Nanobody variants against a Jiangella DNA glycosylase

A helical leucine, ringed by side chains of the starting nanobody, marked this site on the target, a DNA-3-methyladenine glycosylase 2 family protein from Jiangella. All structures and binding outcomes here were computed, and none was measured.

Target sequence: MRPNLERIPGGGDALAEQVLRDLPAVVDDAALARLGRPAVLALGRYSARLVVVALRTRSARLLRDALTAAAVSEQLGMVDPRDTMVGLAPHLHVARELGLDAPRLFAEVAGRLPAGDVATLLRTFGARTDVRLPGFGWRIVDTPDGPDLAPA

Starting nanobody: EVQLVESGGGVVQPGGSLRLSCAASGFDVGNYLMSWVRQAPGKGPEWVSSISAKRGIKLYADSVKGRFTISRDNSKNTLYLQMNSLRPEDTALYYCARDGLYDGRWYSDVSSQGTLVTVSS

The predicted pose of the binder on its target:
């Protein structure tokens, strides 16, 4: 059973959960266009929350869902790979904290995207062993609305 | 140095068409997520349409799907919004923006000043 991630203003997590559940096996350009901006934004916000839950519950499955949500949302905005690396840094951090095979996890998610910049970055970033995550890092902070991510 | 300058607004009757242009300088429009946003009198901004970097994935608000078409011409470094079947509720100040998508946030880091579109009989 997926944890309840707290009540969200405006219901964004519920939309993101439905979108994730209904994603096709490969999320191509047509699928992205059908999603629209509200769903893409909801996926990005949901990923930031779900990565924290995955860490707290030590759940590989929730981390995979969080990474999938981030990867889909990043397909619209990847102009500078450094910005995408910052957006994916929490997911890589948590994968390592949980002792997971980060290259495999990132490659599995990349396989759900068409060939392109985001899929390539997922494989490359997930496979890096020389990246010092504190130097690129996000930190988890407690807020009145629950755990969230803040720049290091 | 980075600028967006829009044009093409005006007054049209319901059912009419307009084409908005947004000329960019200081960066290449094909390398960025680019958007059209509108703001009706007395209301907050409403996202209308976006075109993604490189592959050009086009996104539309439900209220404009099938009526509006976003496009760009990289040789002219210009973003366009073709607006067909215009309705009175499309009346707004329209501006273009260079957007970023970062850490689950969708934001504009450069915007134009806006061009007024009035749809009235």
């Amino acid at each position: 059973m997926r944890p309840n991630l707290e009540r969200i203003p405006g219901g964004g997590d519920a939309l993101a959960e439905q979108v994730l559940r209904d994603l096709p096996a490969v999320v191509d350009d047509a699928a992205l266009a059908r999603l629209g901006r509200p769903a893409v934004l909801a996926l990005g916000r949901y990923s930031a929350r779900l990565v924290v839950v995955a860490l707290r519950t030590r759940s590989a499955r929730l981390l995979r869902d969080a990474l999938t949500a981030a990867a889909v949302s990043e397909q619209l905005g990847m102009v500078d790979p450094r910005d995408t690396m910052v957006g994916l840094a929490p997911h890589l951090h948590v994968a390592r904290e949980l002792g997971l095979d980060a290259p495999r996890l990132f490659a599995e998610v990349a396989g759900r995207l068409p060939a392109g910049d985001v899929a390539t970055l997922l494989r490359t970033f997930g496979a890096r062993t020389d990246v010092r995550l504190p130097g690129f890092g996000w930190r988890i902070v407690d807020t009145p609305d629950g755990p969230d991510l803040a720049p290091a | 140095e980075v600028q967006l300058v829009e044009s093409g607004g005006g007054v049209v009757q319901p059912g009419g068409s307009l084409r908005l242009s947004c000329a960019a300088s200081g960066f290449d429009v094909g390398n960025y997520l680019m958007s059209w946003v509108r703001q009706a009198p007395g209301k907050g901004p409403e996202w209308v349409s976006s075109i993604s970097a490189k592959r050009g994935i086009k996104l539309y608000a439900d209220s404009v799907k099938g009526r509006f078409t976003i496009s760009r011409d990289n040789s002219k470094n210009t973003l366009y919004l073709q607006m067909n079947s215009l309705r009175p509720e499309d009346t707004a100040l329209y501006y273009c923006a260079r957007d970023g998508l970062y850490d689950g946030r969708w934001y504009s880091d450069v915007s134009s000043q806006g061009t007024l579109v009035t749809v009235s009989s």

Numbering runs sequentially along each chain, without an antibody scheme. That leucine, L76, met binder residues S52, I57, L59 and W106. In the binder's CDR2, K54 and R55 formed salt bridges with target D117 and D29, respectively. This design was the first baseline, and only a variant that outranked the baseline replaced it.

L33A+D103G+W106F, spanning CDR1 and CDR3, ranked worse. W106 had lain against target R37, V40, L41 and L76, whereas F106 met target W138 in a shifted pose. Binder A33 settled against target G77, and position 103 still only grazed target E74. Leaving the hydrophobic patch may have been costly, but no single mutation could be blamed.

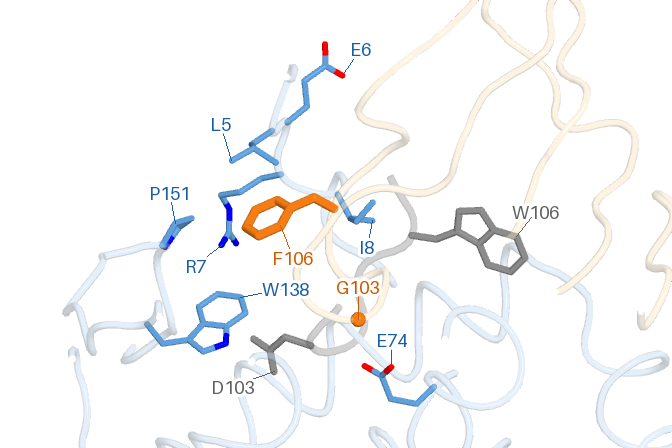
W106F and D103G near target E74, W138 and P151, with the old binder overlaid on the new pose, old side chains gray, new ones orange and target residues blue. The close-ups each come from a single predicted structure, whose polar contacts are dashed; a bond that most other predictions lack is treated as absent in the text.

R55S was predicted to diminish binding. The arginine had rested against target D29, paired with its charge and hydrogen-bonded to target Q75. Serine, short and neutral, merely brushed Q75.

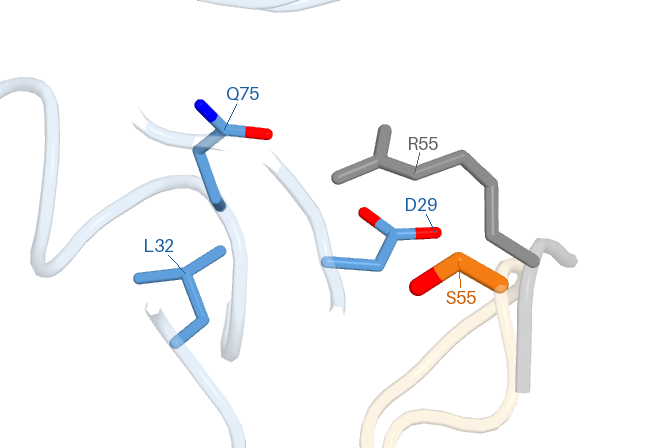
R55S beside target D29, L32 and Q75.

For R55T, the predicted effect was negative. Threonine likewise gave up the salt bridge and hydrogen bond, suggesting a need for reach and positive charge. The pose also moved, parting binder Y102 from target V86.

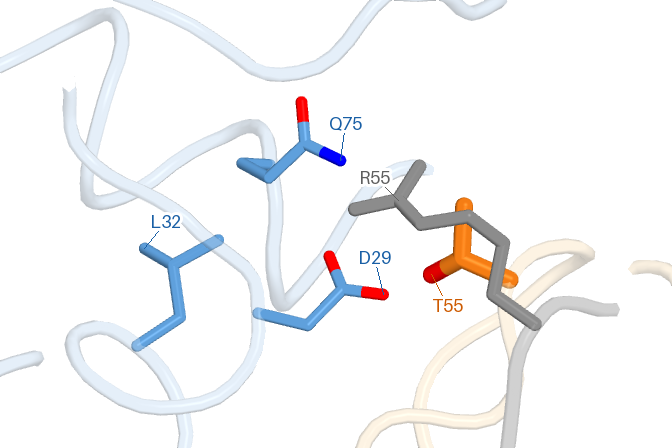
R55T with target D29, L32 and Q75.

W106Y was expected to give a stronger binder and became the baseline. Tyrosine kept target L41 but traded tryptophan's other partners for G44 and R45, hydrogen-bonding to their backbone. The nanobody repositioned, bringing its framework V37 and P45 onto target L5 and P3, while its R55 lost the hydrogen bond to target Q75. The new backbone bonds and framework packing plausibly outweighed the losses.

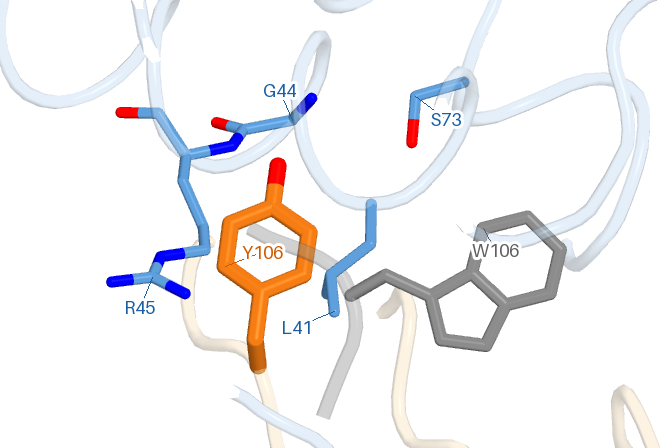
W106Y among target L41, G44, R45 and S73, with the old binder overlaid on the new pose.

N31M+S35A ranked far worse than this baseline. In CDR1, N31 had sat against target V79, which methionine hardly reached, and A35 lost serine's faint contact with target R37. Backbone hydrogen bonds from binder A53 to target L76 and binder V110 to target R2 also disappeared, so the damage may have been partly indirect.

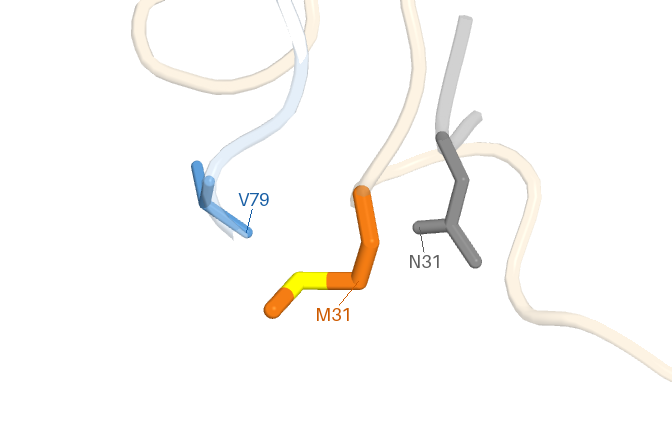
N31M next to target V79.

R55N was predicted to diminish binding sharply. Asparagine only skimmed target D29 and Q75, and its neutral amide could not replace the salt bridge to D29, echoing serine and threonine.

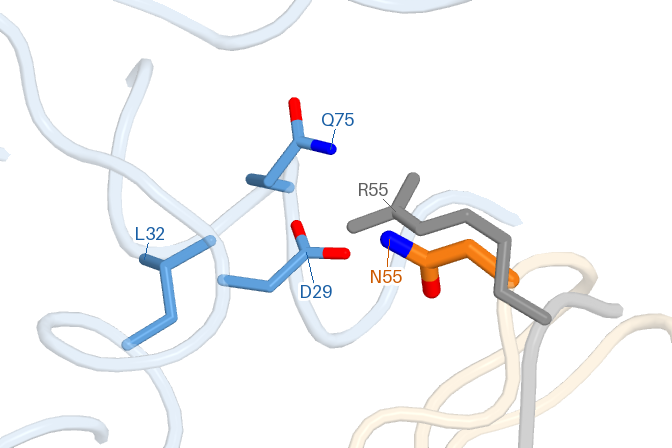
R55N near target D29, L32 and Q75.

K54F had a strongly negative predicted effect. Lysine's salt bridge to target D117 vanished, and the ring found no lasting partner, apparently leaving that loss uncompensated. Binder N31 also came away from target V79.

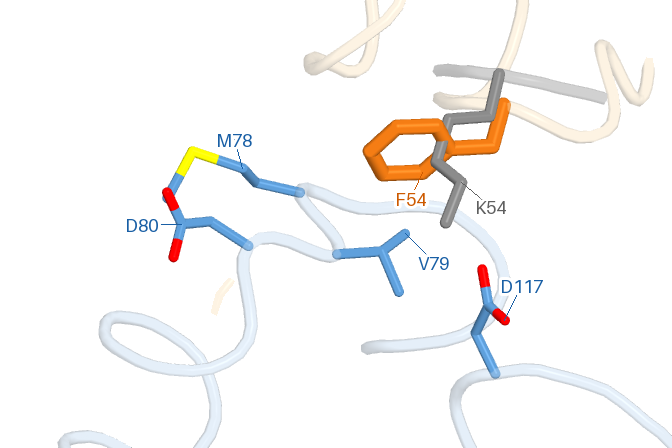
K54F with target M78, V79, D80 and D117.

L59W+L101S was expected to make a much weaker binder. L59, just past CDR2, had nestled against target G36 and L76, while L101 in CDR3 touched the target only lightly. The variant could not be placed reliably, so crowding by tryptophan remained only a guess.

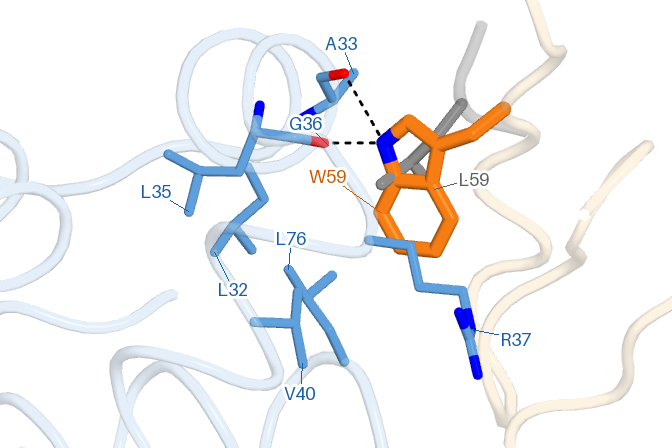
L59W amid target A33, G36, R37 and L76.

R105W, in CDR3, ranked worse. Arginine had only grazed target D148, and tryptophan leaned on target L5. However, the pose changed, pulling binder V37 off L5 and binder P45 and Y95 off target P3. The ring seemed to gain its contact at the framework's expense.

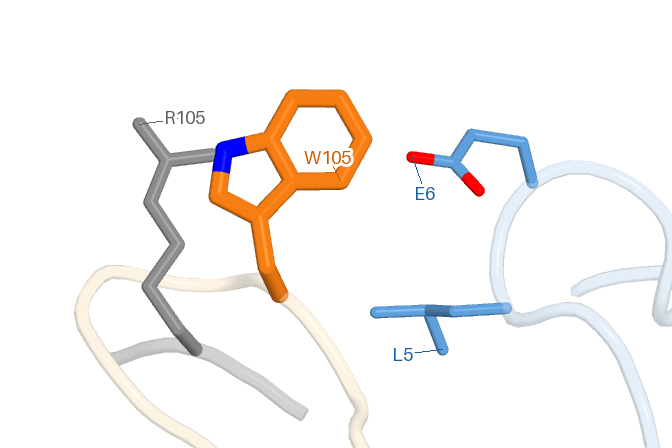
R105W by target L5 and E6, with the old binder superimposed on the new pose.

With K54V, the predicted effect was negative. Valine found hydrophobic company in target V79 but surrendered the D117 salt bridge, and a shifted pose undid framework packing on target P3 and L5. As with phenylalanine, the missing charge was a likely cause.

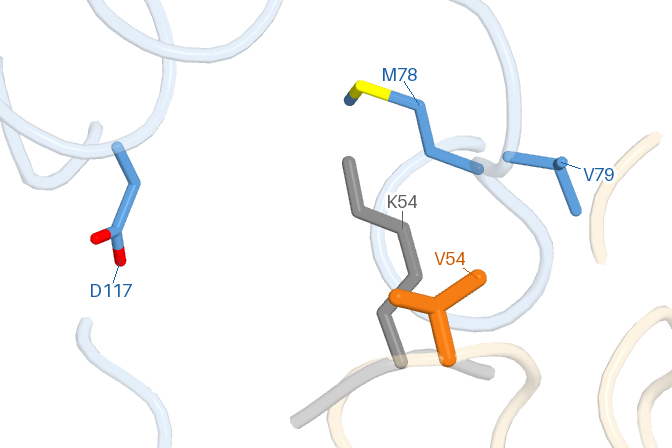
K54V alongside target M78, V79 and D117.

D103F+Y106F was predicted to boost binding, and both mutations were carried forward. Where D103 had scarcely touched the target, F103 fitted against V86, P90, W138, L149, A150 and P151, a nonpolar surface better suited to a ring than to a carboxylate. In the adjusted pose, F106 lacked tyrosine's hydrogen bonds but contacted target V40, L41, S73, L76 and G77. Covering both patches probably helped, though each mutation's share was unresolved.

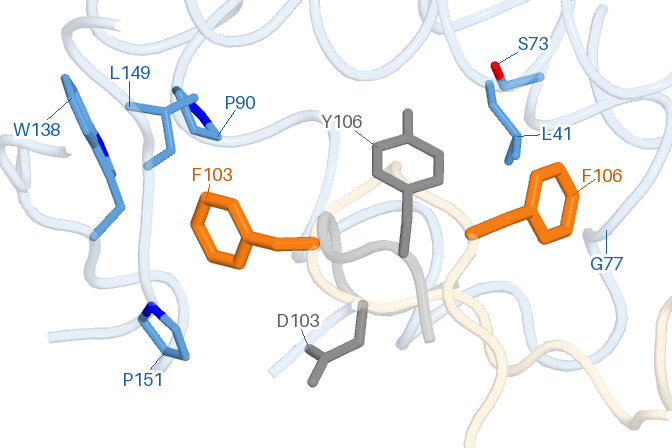
Y106F and D103F with target L41, S73, G77, P90, W138 and P151.

L59N+G104L ranked far worse than the new baseline. L59 had covered target G36 and L76, and G104 had lain just within reach of target G44, S73 and E74. No trustworthy pose emerged to explain the result, though lost hydrophobic packing or a bulkier, less flexible CDR3 could have contributed.

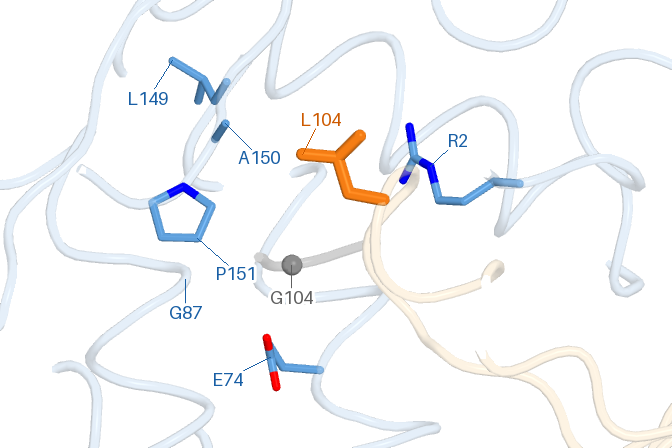
G104L near target R2, E74, G87 and P151, with the variant overlaid on the earlier design's pose.

R105E was expected to yield a far weaker binder. In this baseline, R105 lay along target G44, R45 and A48, with a salt bridge to D148 and a hydrogen bond to the L149 backbone. Glutamate paired instead with target R7 and R45, and the pose shifted, breaking the backbone bond between binder A53 and target L76. The new charge pairs may have drawn the nanobody out of a better fit.

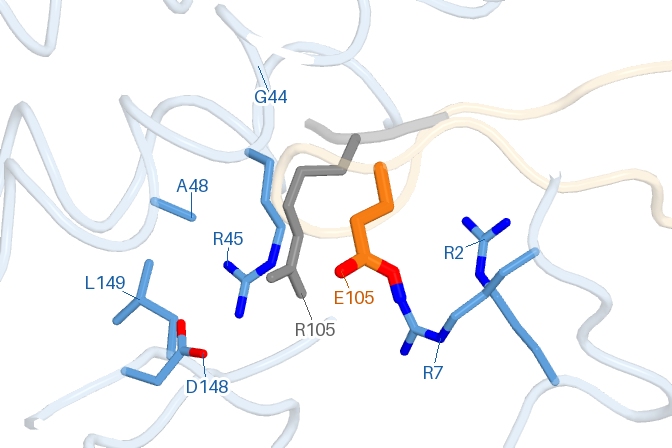
R105E among target R7, R45, D148 and L149.

G100S+F103Y+R105V had a positive predicted effect and became the baseline. Y103 retained target V86, W138 and P151 and added a hydrogen bond to the G137 backbone, which phenylalanine's ring cannot supply. V105 kept only target R45 of arginine's partners, and position 100 had no persistent contact before or after. Binder L33 also settled onto target L76. The new hydrogen bond was an attractive explanation, but no variant isolated it.

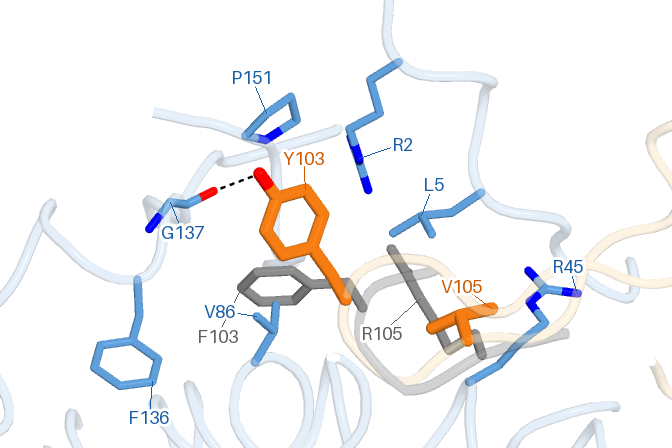
F103Y and R105V with target R45, V86, G137 and P151.

K54R+Y103A+S108D was predicted to diminish binding greatly. R54 preserved the salt bridge to target D117, but A103 lost the ring's packing and hydrogen bond, and D108 dropped serine's hydrogen bond to target R37. The pose moved too, with the CDR3 losses the likelier culprits.

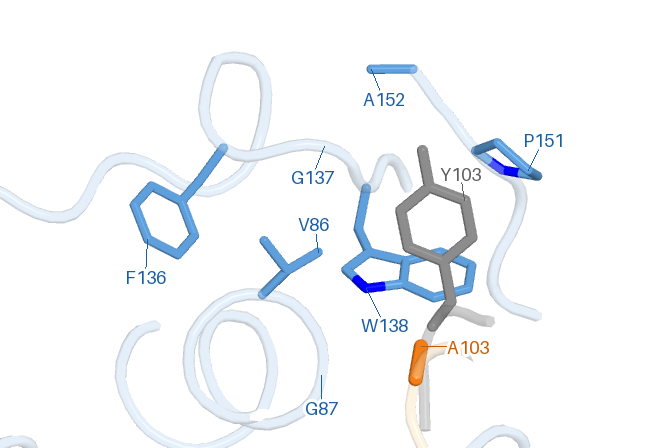
Y103A beside target V86, G87, G137, W138 and P151.

S52Y ranked far worse. This small CDR2 serine had sat directly against target L76. Tyrosine may have been too large for the space, though there was no dependable pose to confirm it.

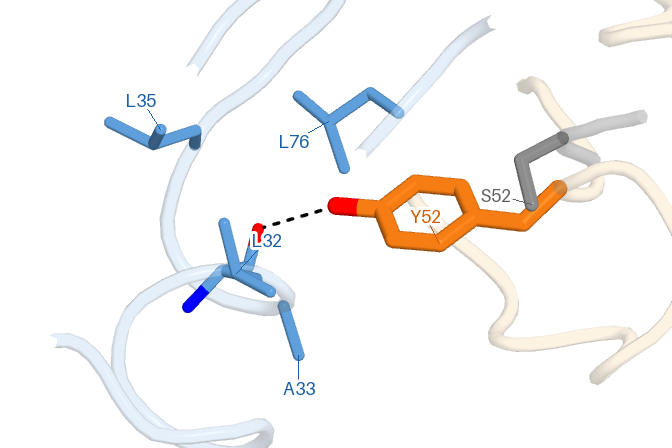
S52Y with target L32, A33, L35 and L76.

The predicted effect of K54R+L59Q+V105W was strongly negative. R54 again held target D117, while Q59 exchanged leucine's packing on target G36 and L76 for a hydrogen bond to the L35 backbone. W105 left target R45 for a surface including L5, R7 and P151. As the pose shifted, binder L33 lost target L76, and binder W47 lost target G36 and P38. Gains at the edge apparently could not repay losses at the centre.

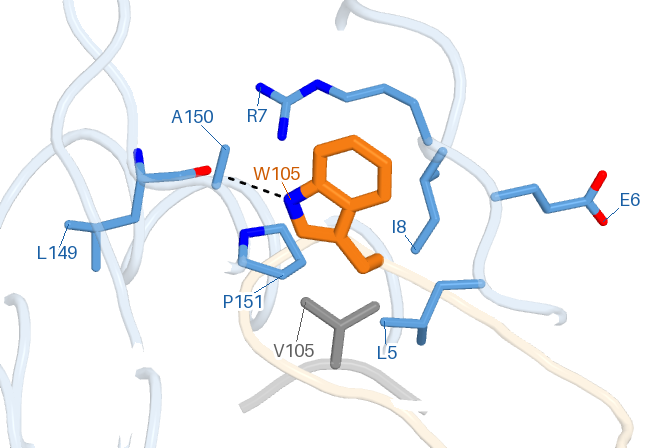
V105W near target L5, E6, R7, L149 and P151, with the old binder overlaid on the new pose.

N31W+L33V+Y107F was expected to be a much weaker binder. W31 still contacted target V79, the shorter V33 barely reached target L76, and position 107 had no stable partner either way. Binder I57 and F106 even gained packing, so the contacts did not explain so large a drop.

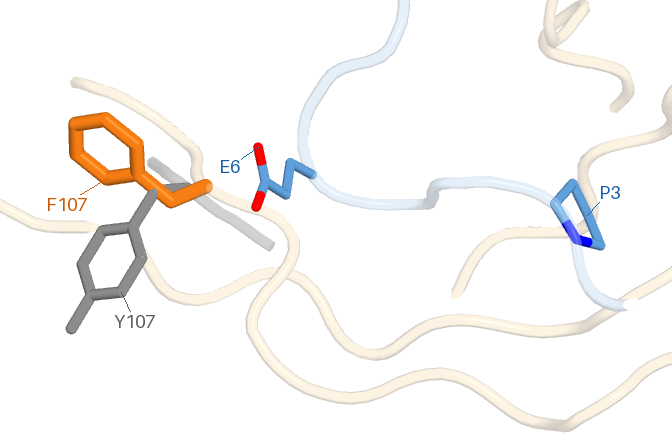
Y107F with target P3 and E6.

The best design overall carried G100S+D103Y+R105V+W106F relative to the start. It ranked far better than the starting nanobody, and its interface was predicted with confidence.

Final nanobody: EVQLVESGGGVVQPGGSLRLSCAASGFDVGNYLMSWVRQAPGKGPEWVSSISAKRGIKLYADSVKGRFTISRDNSKNTLYLQMNSLRPEDTALYYCARDSLYYGVFYSDVSSQGTLVTVSS

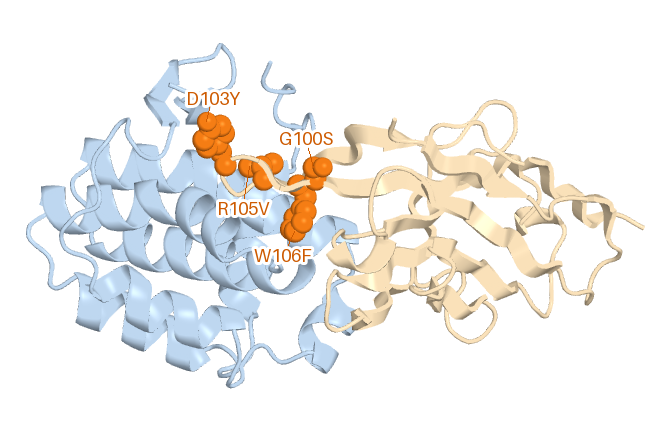
The whole final complex, with the target pale blue, the binder pale orange and side chains that differ from the start as orange spheres.

Overall, the predictions favored a binder that enclosed target L76 with leucines at 33 and 59, a small serine at 52, the backbone of A53 and a phenylalanine at 106 that also reached target L41. They favored positive side chains at binder 54 and 55, facing target D117 and D29, and an aromatic at 103 against target V86, W138 and P151. The best design used tyrosine there, bonded to the target's G137 backbone, and met target R37 with an acidic D99 and a polar S108.

At binder 105, arginine and valine both appeared in favored designs, whereas glutamate and tryptophan were disfavored. The predictions also argued against neutral residues at 54 or 55 and a bulky ring at 52. Replacing binder N31, L33, L59 or G104, or stripping the ring from 103, looked unfavorable too, although those mutations were only seen in combination with others.